# Fitting a nanobody to an HNH domain protein

A helical tyrosine, with acidic side chains and arginines nearby, marked the binding site on the target, an HNH domain-containing protein from a marine sediment metagenome. All structures here were modeled, and every effect on binding was a prediction rather than a measurement.

Target sequence: MKIKIDPLDKLVAKYIKLRDKWCQRCSGTSGLQTAHFHSRRKRSVRYDEDNLCLLCFGCHSYLDGNPLEKVEFFKQRLGDRFDFLVARANRPAKPDKSAIALYLKERIKEME

Starting nanobody: EVQLVESGGGLVQAGGSLRLSCVASGIILRESTNAWYRQPPGNERDWVATIRSDGTYYADSVKGRFTVSRDNAKNTLYLQMNSLEPEDTATYYCWDRSSHIWGQGTLVTVSS

In silico complex, binder last:
């Protein structure tokens, strides 16, 4: 299993930084990281914008160490989209990297 | 088995309108993100429009002219294309993020 950061991981991280701007749990602006709800091993949602949010190091580490709170955090954040994300994560699918990249590049261009 | 079948393409005069349809089977479109892409003759595929549970998004080249929508009862994605220009000539493809499956495409030709 490959866990290395690839170019599309970097592109989606750039998109998430522009979308979220600061830590989505505490509103802090230091040490910001792109946090995944489902790990990169869930390939069908690896690049899924609902699977990701911006968190500071402290909040990211805290939620990773507290699985029930992580679930509640993402449920509250996503609303109705949470169950749809879980369904997508459970579907075995190979991500279409070119389709995702075309979408993200246009969205990033609009936000810059 | 996931299938996406596009229809509604054809020849249309500049300034005219067309509505494309994409009927899905084997997935529930509402539970996912769905999109339209297009491939102009001799060129690479481009992103056109995306519908998510939180809204609709468009490439700059089609904003104000195209509308993506979804009929959840019919499990069908639509693209309403107005004020068509010759530069809109392309094969239009339906794509679903949860399955990463493409339709076969429907050709739109816009004559001057």
């Amino acid at each position: 299993m490959k866990i290395k950061i690839d170019p599309l991981d970097k592109l989606v991280a750039k998109y998430i930084k522009l979308r979220d701007k600061w830590c989505q749990r505490c509103s802090g602006t230091s040490g910001l990281q792109t946090a995944h709800f489902h790990s990169r091993r869930k390939r069908s949602v690896r690049y899924d914008e609902d699977n990701l949010c911006l968190l500071c190091f402290g909040c990211h580490s805290y939620l990773d160490g507290n699985p029930l709170e992580k679930v509640e955090f993402f449920k509250q954040r996503l609303g109705d989209r949470f169950d749809f994300l879980v369904a997508r994560a459970n579907r075995p699918a190979k991500p279409d990297k070119s389709a995702i990249a075309l979408y993200l590049k246009e969205r990033i261009k609009e936000m810059e | 088995e996931v299938q996406l079948v596009e229809s509604g393409g054809g020849l249309v005069q500049a300034g005219g309108s067309l509505r494309l349809s994409c009927v899905a089977s084997g997935i529930i479109l509402r539970e996912s993100t769905n999109a339209w892409y297009r491939q102009p003759p001799g060129n690479e595929r481009d992103w056109v429009a995306t519908i998510r549970s939180d809204g609709t998004y468009y490439a700059d080249s089609v904003k104000g002219r195209f509308t993506v929508s979804r009929d959840n009862a019919k499990n069908t994605l639509y693209l309403q294309m107005n004020s068509l220009e010759p530069e809109d000539t392309a094969t239009y493809y339906c794509w679903d993020r949860s399955s990463h499956i493409w339709g076969q495409g429907t050709l739109v030709t816009v004559s001057s």

Numbering runs sequentially along each chain, without an antibody scheme. The tyrosine, target Tyr103, initially lay against binder Trp47 in the framework and Thr50 in CDR2, one of the three binding loops. Each round mutated the best design so far, called the parent sequence. Mutated positions always belong to the binder.

## Round 1: p.Glu31Val/p.Arg52Tyr/p.His100Phe

Glu31 in CDR1 rested on target Phe84, and Arg52 in CDR2 formed salt bridges with target Glu49 and Asp50. His100 in CDR3 touched target Lys94 and Pro95 and hydrogen-bonded to the Asp96 backbone. The calculation strongly disfavored the combination and found no reliable binding pose. Losing the salt bridges was one possible cause.

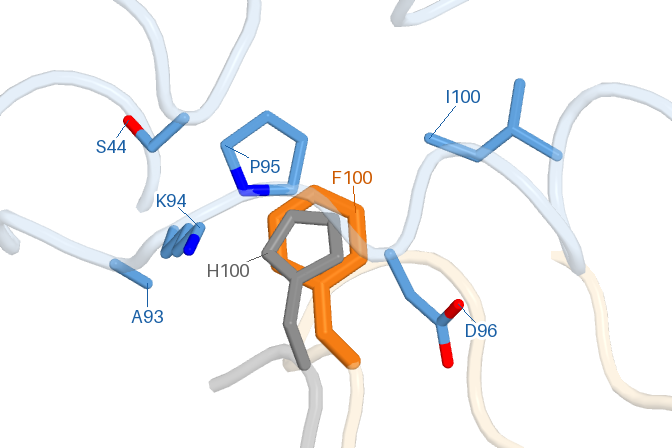
Position 100 in p.His100Phe, with the old side chain gray, the new one orange, and target residues including Lys94, Pro95 and Asp96 blue. Each close-up shows one of several predicted models, with close polar atoms joined by dashes; the description keeps to bonds found in a majority of the models.

## Round 2: p.Ser98Leu

Ser98 in CDR3 sat against target Arg88. The leucine variant was expected to be a much weaker binder and could not be placed with confidence. A branched hydrocarbon may have been too bulky there.

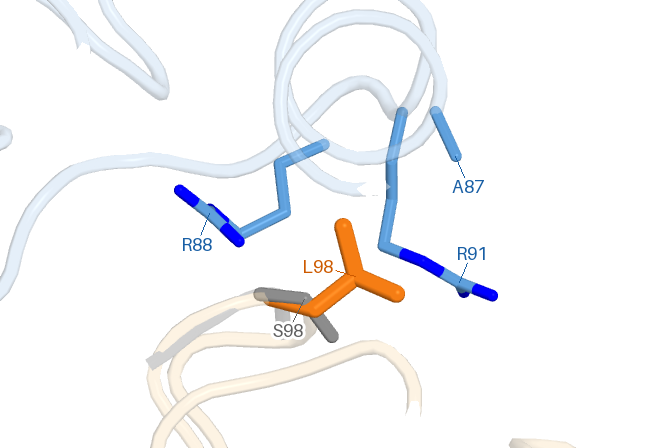
The p.Ser98Leu variant laid onto the parent's pose, beside target Ala87, Arg88 and Arg91.

## Round 3: p.Thr50Asn/p.Arg52Lys/p.Arg97Asn

Thr50 touched target Tyr103, Arg52 paired with target Glu49 and Asp50, and Arg97 in CDR3 paired with target Asp48 and Glu49. These mutations were predicted to weaken binding greatly. No dependable complex emerged, and no single change could be blamed.

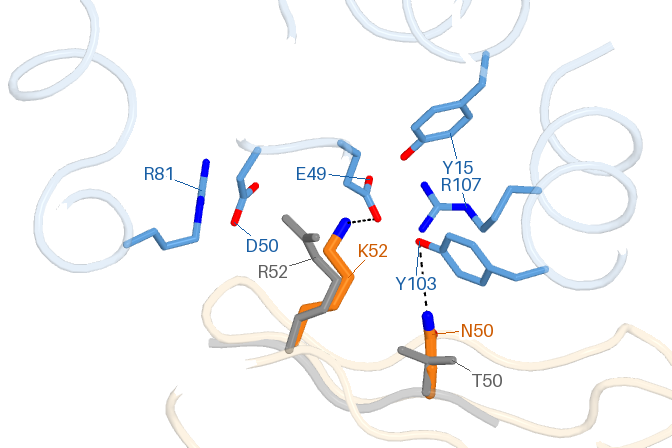
Mutations p.Thr50Asn/p.Arg52Lys near target Glu49, Asp50 and Tyr103.

## Round 4: p.Arg30Trp

Arg30 in CDR1 only grazed target Phe84. Tryptophan was favored by the calculation and entered the parent sequence. Its broad ring lay against that phenylalanine, probably burying more nonpolar surface.

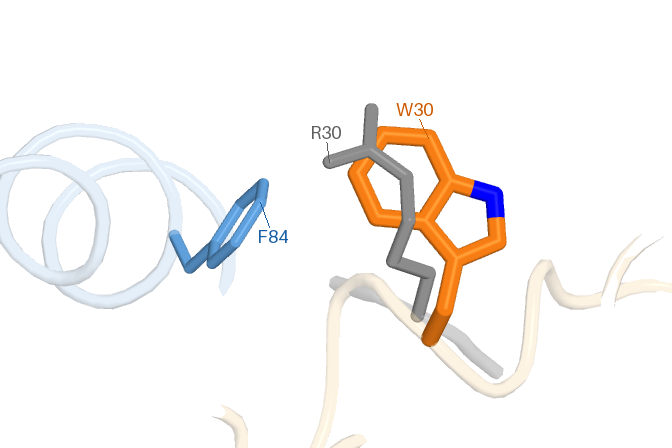
Mutation p.Arg30Trp beside target Phe84.

## Round 5: p.Gly26Ala/p.Ser98Arg/p.Ser99Thr

Gly26 in CDR1 had no lasting target contact, while Ser98 met target Arg88 and Ser99 brushed target Arg91 and Ala93. The result was a far poorer predicted binder with an uncertain pose. Arginine at 98 may have brought crowding and repulsion, though its effect was not isolated.

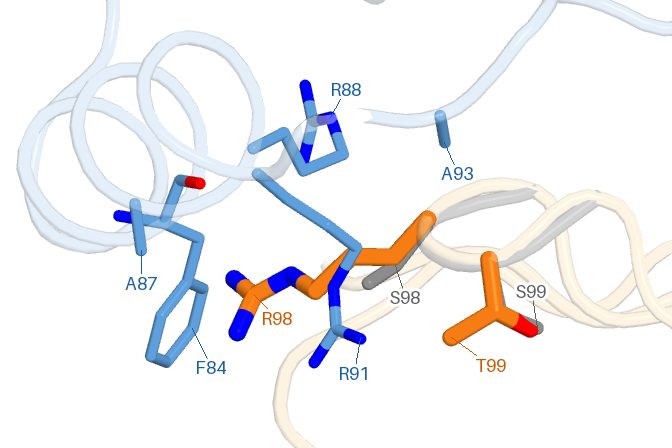
Mutations p.Ser98Arg/p.Ser99Thr laid onto the parent's pose, near target Arg88, Arg91 and Ala93.

## Round 6: p.Ile27Gln/p.Glu31Ile/p.His100Met

In CDR1, Ile27 skimmed target Arg91 and Glu31 touched target Phe84, while His100 lay along the target's Lys94–Asp96 loop. This set was expected to hurt badly. The model settled on no convincing pose, leaving the cause unexplained.

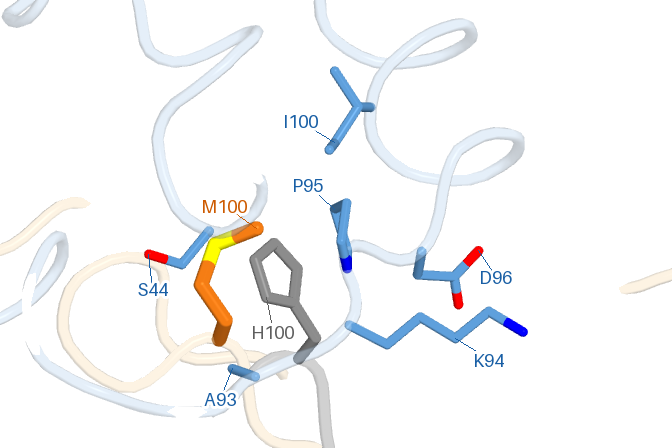
Mutation p.His100Met with target Lys94, Pro95 and Asp96.

## Round 7: p.Ser98Lys

Ser98, next to target Arg88, became a long, positively charged lysine. Predicted binding weakened sharply, and no trustworthy pose remained. Repulsion may have contributed, but size would better explain why neutral leucine also fared poorly.

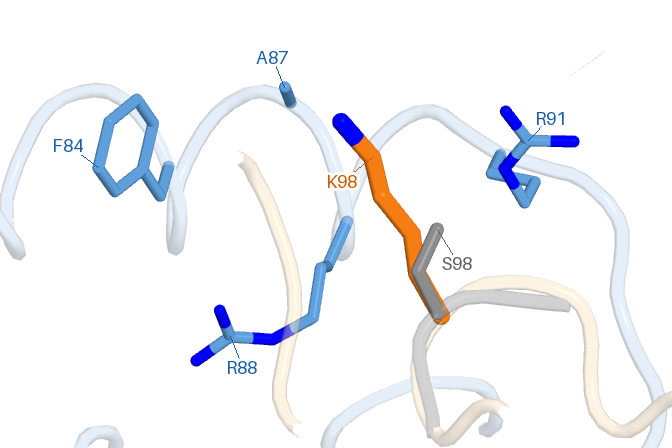
The p.Ser98Lys variant laid onto the parent's pose, near target Phe84, Arg88 and Arg91.

## Round 8: p.Ser98Gln

Glutamine replaced the same serine, keeping a neutral, polar group beside target Arg88. It was strongly disfavored by the calculation, which could not position the binder reliably. Polarity alone apparently did not suffice, again suggesting a need for a small residue.

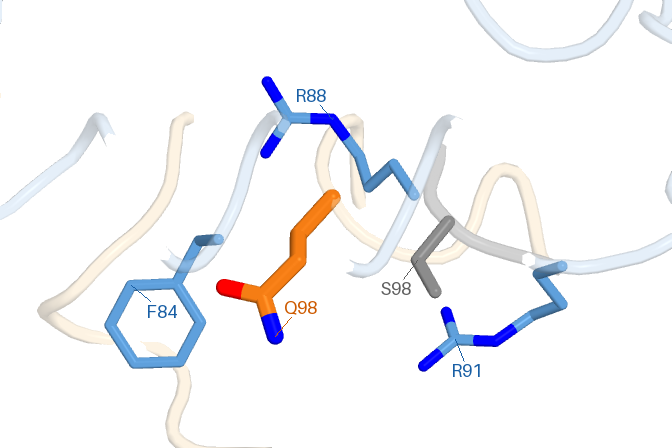
Mutation p.Ser98Gln with target Phe84, Arg88 and Arg91.

## Round 9: p.Thr50Pro/p.Tyr57Asp/p.His100Phe

In CDR2, Thr50 contacted target Tyr103 and Tyr57 leaned on target Arg107, while His100 met the target's Lys94–Asp96 loop. The variant was expected to bind far more weakly, and its placement was unresolved. Backbone strain from proline or loss of the tyrosine ring could have contributed.

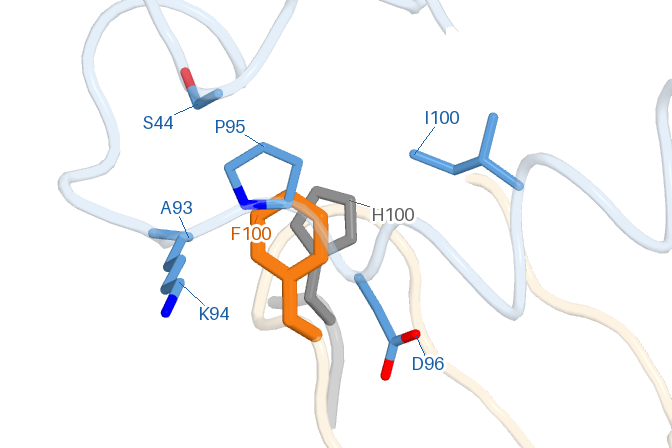
Mutation p.His100Phe laid onto the parent's pose, beside target Lys94, Pro95 and Asp96.

## Round 10: p.Arg52His/p.Asp54Tyr/p.His100Val

Arg52 bridged to target Glu49 and Asp50, nearby Asp54 just reached target Arg81, and His100 hydrogen-bonded to the target's Asp96 backbone. The calculation heavily disfavored the trio.

Tyr54 settled against target Arg81, but His52 held no steady contact, and Val100 touched target Pro95 and Asp96 without the hydrogen bond. Binder Arg97 also traded its salt bridges for contacts with target Ile100 and the Tyr47 backbone. The new contacts probably could not repay the polar ones lost.

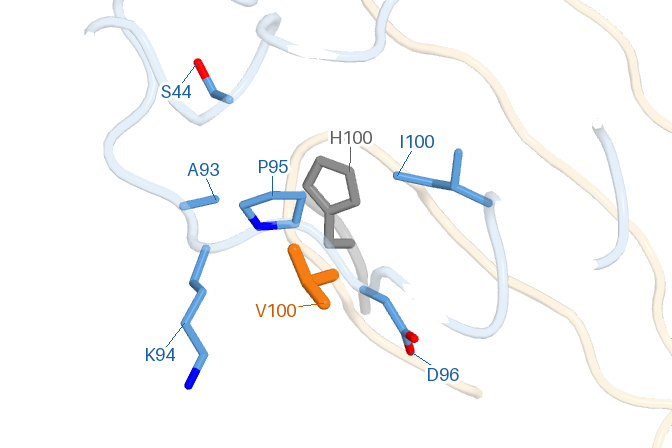
Mutation p.His100Val beside target Lys94, Pro95 and Asp96.

## Round 11: p.Ser53Thr/p.Trp95Pro/p.Arg97His

Ser53 in CDR2 touched target Arg81, Trp95 in CDR3 covered target Asp96 and Ala99, and Arg97 now paired with target Asp48 and Asp50. The mutations were predicted to weaken binding.

Thr53 kept its contact, His97 reached target Asp96, Ile100 and Tyr103, and CDR1 gained contacts. However, Pro95 lost touch with the target, binder Ser98 left target Arg88, and binder His100 lost its hydrogen bond. CDR3 seemed to have shifted at a net cost.

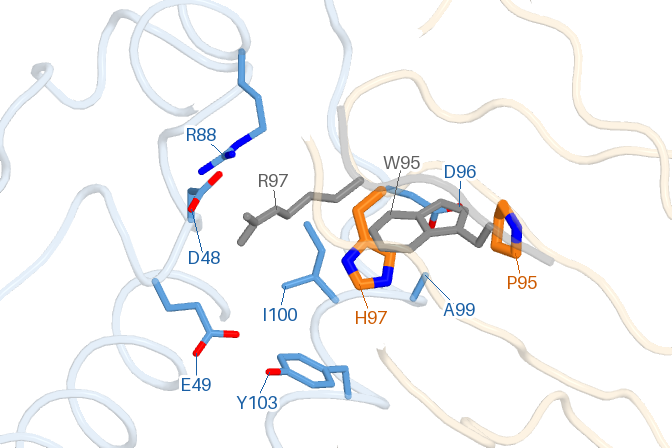
Mutations p.Trp95Pro/p.Arg97His among target Asp48, Asp96, Ala99, Ile100 and Tyr103.

## Round 12: p.Arg97Tyr

Arg97 paired with target Asp48 and Asp50 but also lay near the like-charged target Arg88. Tyrosine made a much poorer predicted binder, with no credible pose. A large, rigid ring may have suited this charged patch badly.

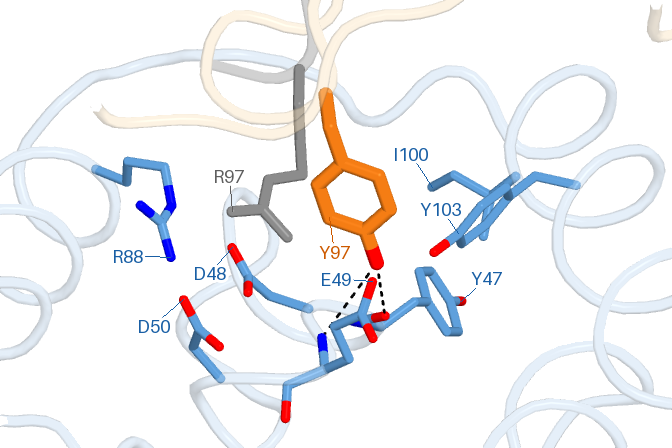
Mutation p.Arg97Tyr near target Asp48, Glu49, Asp50 and Arg88.

## Round 13: p.Ile28Thr/p.Trp30Arg/p.Arg97Gln

Ile28 in CDR1 made no steady contact, Trp30 lay on target Phe84, and Arg97 sat between the target's acids and its Arg88. This variant was expected to be a stronger binder and became the parent sequence.

Thr28 stayed off the target, and the restored Arg30 gave up the earlier ring packing. Gln97 hydrogen-bonded to target Asp48, plausibly keeping a polar link while relieving repulsion, although it was never tested alone.

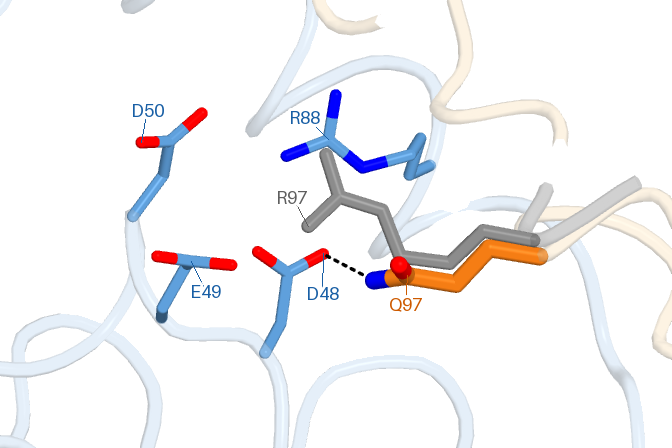
Mutation p.Arg97Gln with target Asp48, Glu49, Asp50 and Arg88.

## Round 14: p.Thr50Pro

Thr50, which rested against target Tyr103, was mutated on its own. Proline was expected to hurt severely, and the complex became uncertain. Lacking a backbone NH, it may have disturbed the strand leading into CDR2.

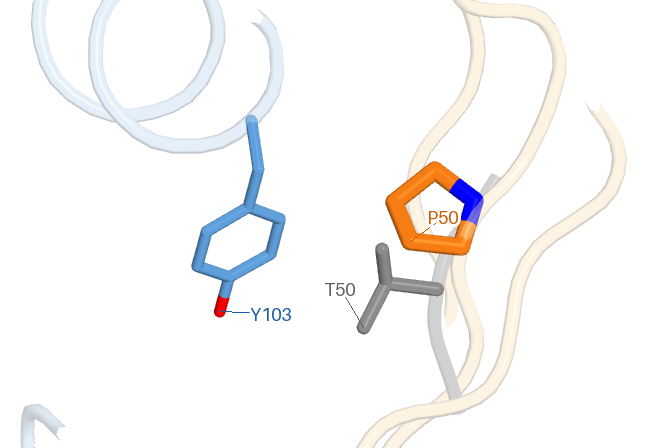
Mutation p.Thr50Pro beside target Tyr103.

## Round 15: p.Arg30Ser/p.Ser53Gly/p.His100Asn

Arg30 brushed target Phe84, Ser53 contacted target Arg81 and Phe84, and His100 followed the target's Lys94–Asp96 loop. The calculation favored these mutations, and all were carried forward.

Ser30 and Gly53 made only glancing contacts, while Asn100 hydrogen-bonded to the target's Lys94 backbone and touched its Asp96. Target Arg91 gained a salt bridge from binder Glu31 and a hydrogen bond from binder Ser98. Binder Arg52 hydrogen-bonded to target Tyr103 and no longer lay near target Arg81, which also lost its salt bridge to binder Asp54. Together, the smaller side chains may have let their neighbors settle better.

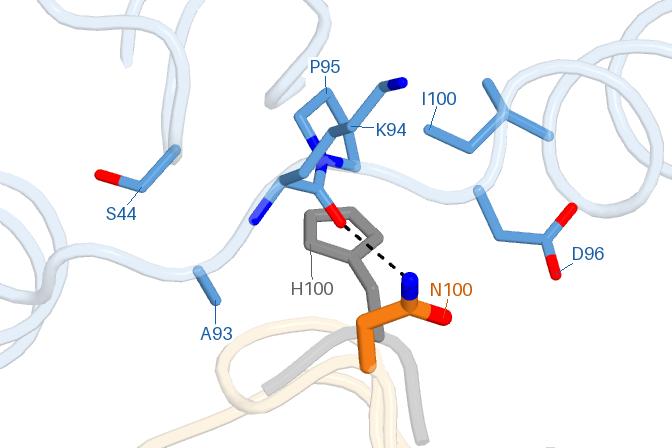
Mutation p.His100Asn alongside target Lys94, Pro95 and Asp96.

## Round 16: p.Glu31Trp/p.Gln97Asn/p.Ser98Trp

Glu31 and Ser98 both bonded to target Arg91, while Gln97 now only grazed target Asp48 and Ile100. A large loss of binding was predicted. Both tryptophans found packing, and Asn97 brushed target Ile100, but the polar bonds to target Arg91 disappeared, as did binder Arg52's bond to target Tyr103. Added bulk apparently could not replace them.

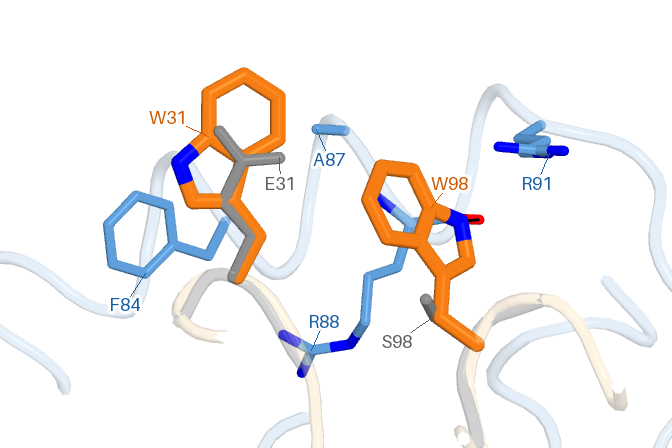
Mutations p.Glu31Trp/p.Ser98Trp near target Phe84, Ala87, Arg88 and Arg91.

## Round 17: p.Thr50Phe

Thr50 adjoined target Tyr103, which was also hydrogen-bonded to binder Arg52. Phenylalanine was strongly disfavored by the calculation. It still contacted the tyrosine, but that hydrogen bond vanished, and binder Asp60 approached the like-charged target Glu110 while gaining a backbone bond to target Glu106. The ring probably nudged the interface out of register.

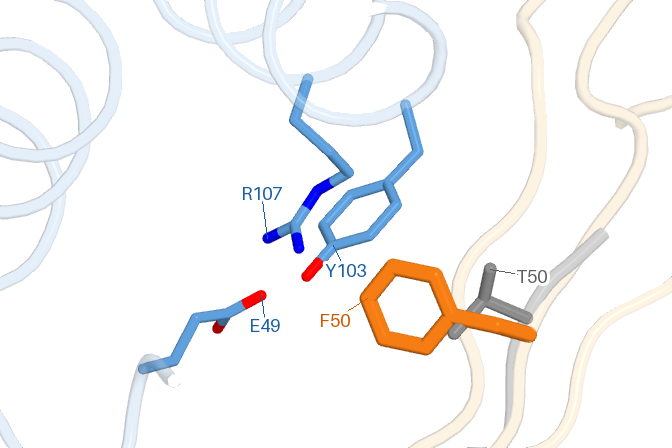
Mutation p.Thr50Phe with target Glu49, Tyr103 and Arg107.

## Round 18: p.Tyr58Asn

Tyr58 in CDR2 scarcely reached target Glu110. Predicted binding was essentially unchanged, and the parent sequence was retained. Asn58 made no lasting contact, consistent with a peripheral position.

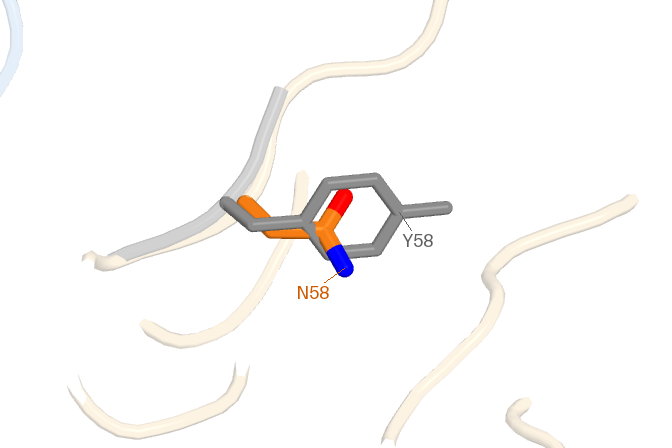
Mutation p.Tyr58Asn, with no target residue close enough to draw.

## Round 19: p.Glu31Gln/p.Ser32Thr/p.Trp95Tyr

Glu31 paired with target Arg91, Ser32 skimmed target Arg88, and Trp95 covered target Asp96 and Ala99. The variant was a poorer predicted binder. The new residues kept similar packing, but neutral Gln31 lost the salt bridge, and binder Arg52 lost its bond to target Tyr103. Either loss could have mattered.

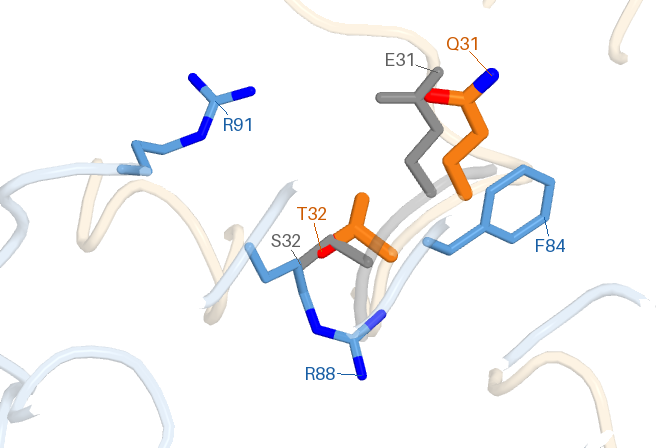
Mutations p.Glu31Gln/p.Ser32Thr beside target Phe84, Arg88 and Arg91.

## The resulting design

The best design came from round 15 and was expected to be a much stronger binder than the start. It carried p.Ile28Thr/p.Arg30Ser/p.Ser53Gly/p.Arg97Gln/p.His100Asn.

Final sequence: EVQLVESGGGLVQAGGSLRLSCVASGITLSESTNAWYRQPPGNERDWVATIRGDGTYYADSVKGRFTVSRDNAKNTLYLQMNSLEPEDTATYYCWDQSSNIWGQGTLVTVSS

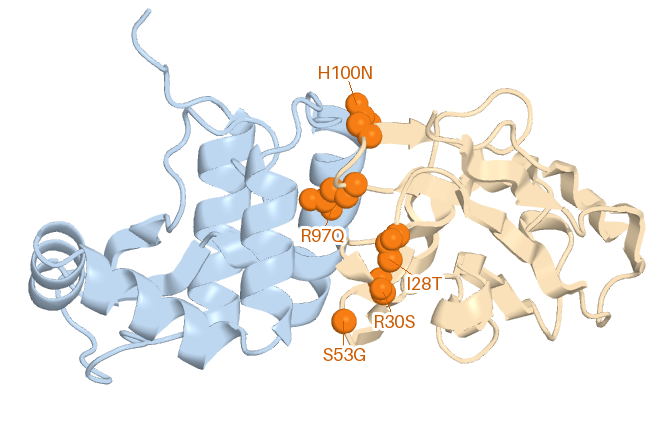
The whole final complex, with the target pale blue, the binder pale orange, and side chains that differ from the start as orange spheres.

## What this target wants from a binder

The predictions favored an aromatic face against the target's Ala99–Arg107 helical stretch, supplied by binder Tyr37, Trp47, Tyr57, Trp95 and Trp102, with binder Lys63 pairing with target Glu110. These contacts persisted, though none was tested alone.

Around that face, they favored matched polar groups: binder Glu31 for target Arg91, binder Arg52 for target Glu49 and Tyr103, and a compact hydrogen-bonding residue at binder position 100 for the target's loop backbone. Neutral Gln97 and small residues at binder positions 30 and 53 were favored only within combinations, and Trp30 was also favored in an earlier background.

The clearest predicted preferences were for small hydroxyl side chains, binder Thr50 and Ser98. The calculations argued against enlarging either, placing proline at 50 or tyrosine at 97, and trading salt bridges and hydrogen bonds for bulk.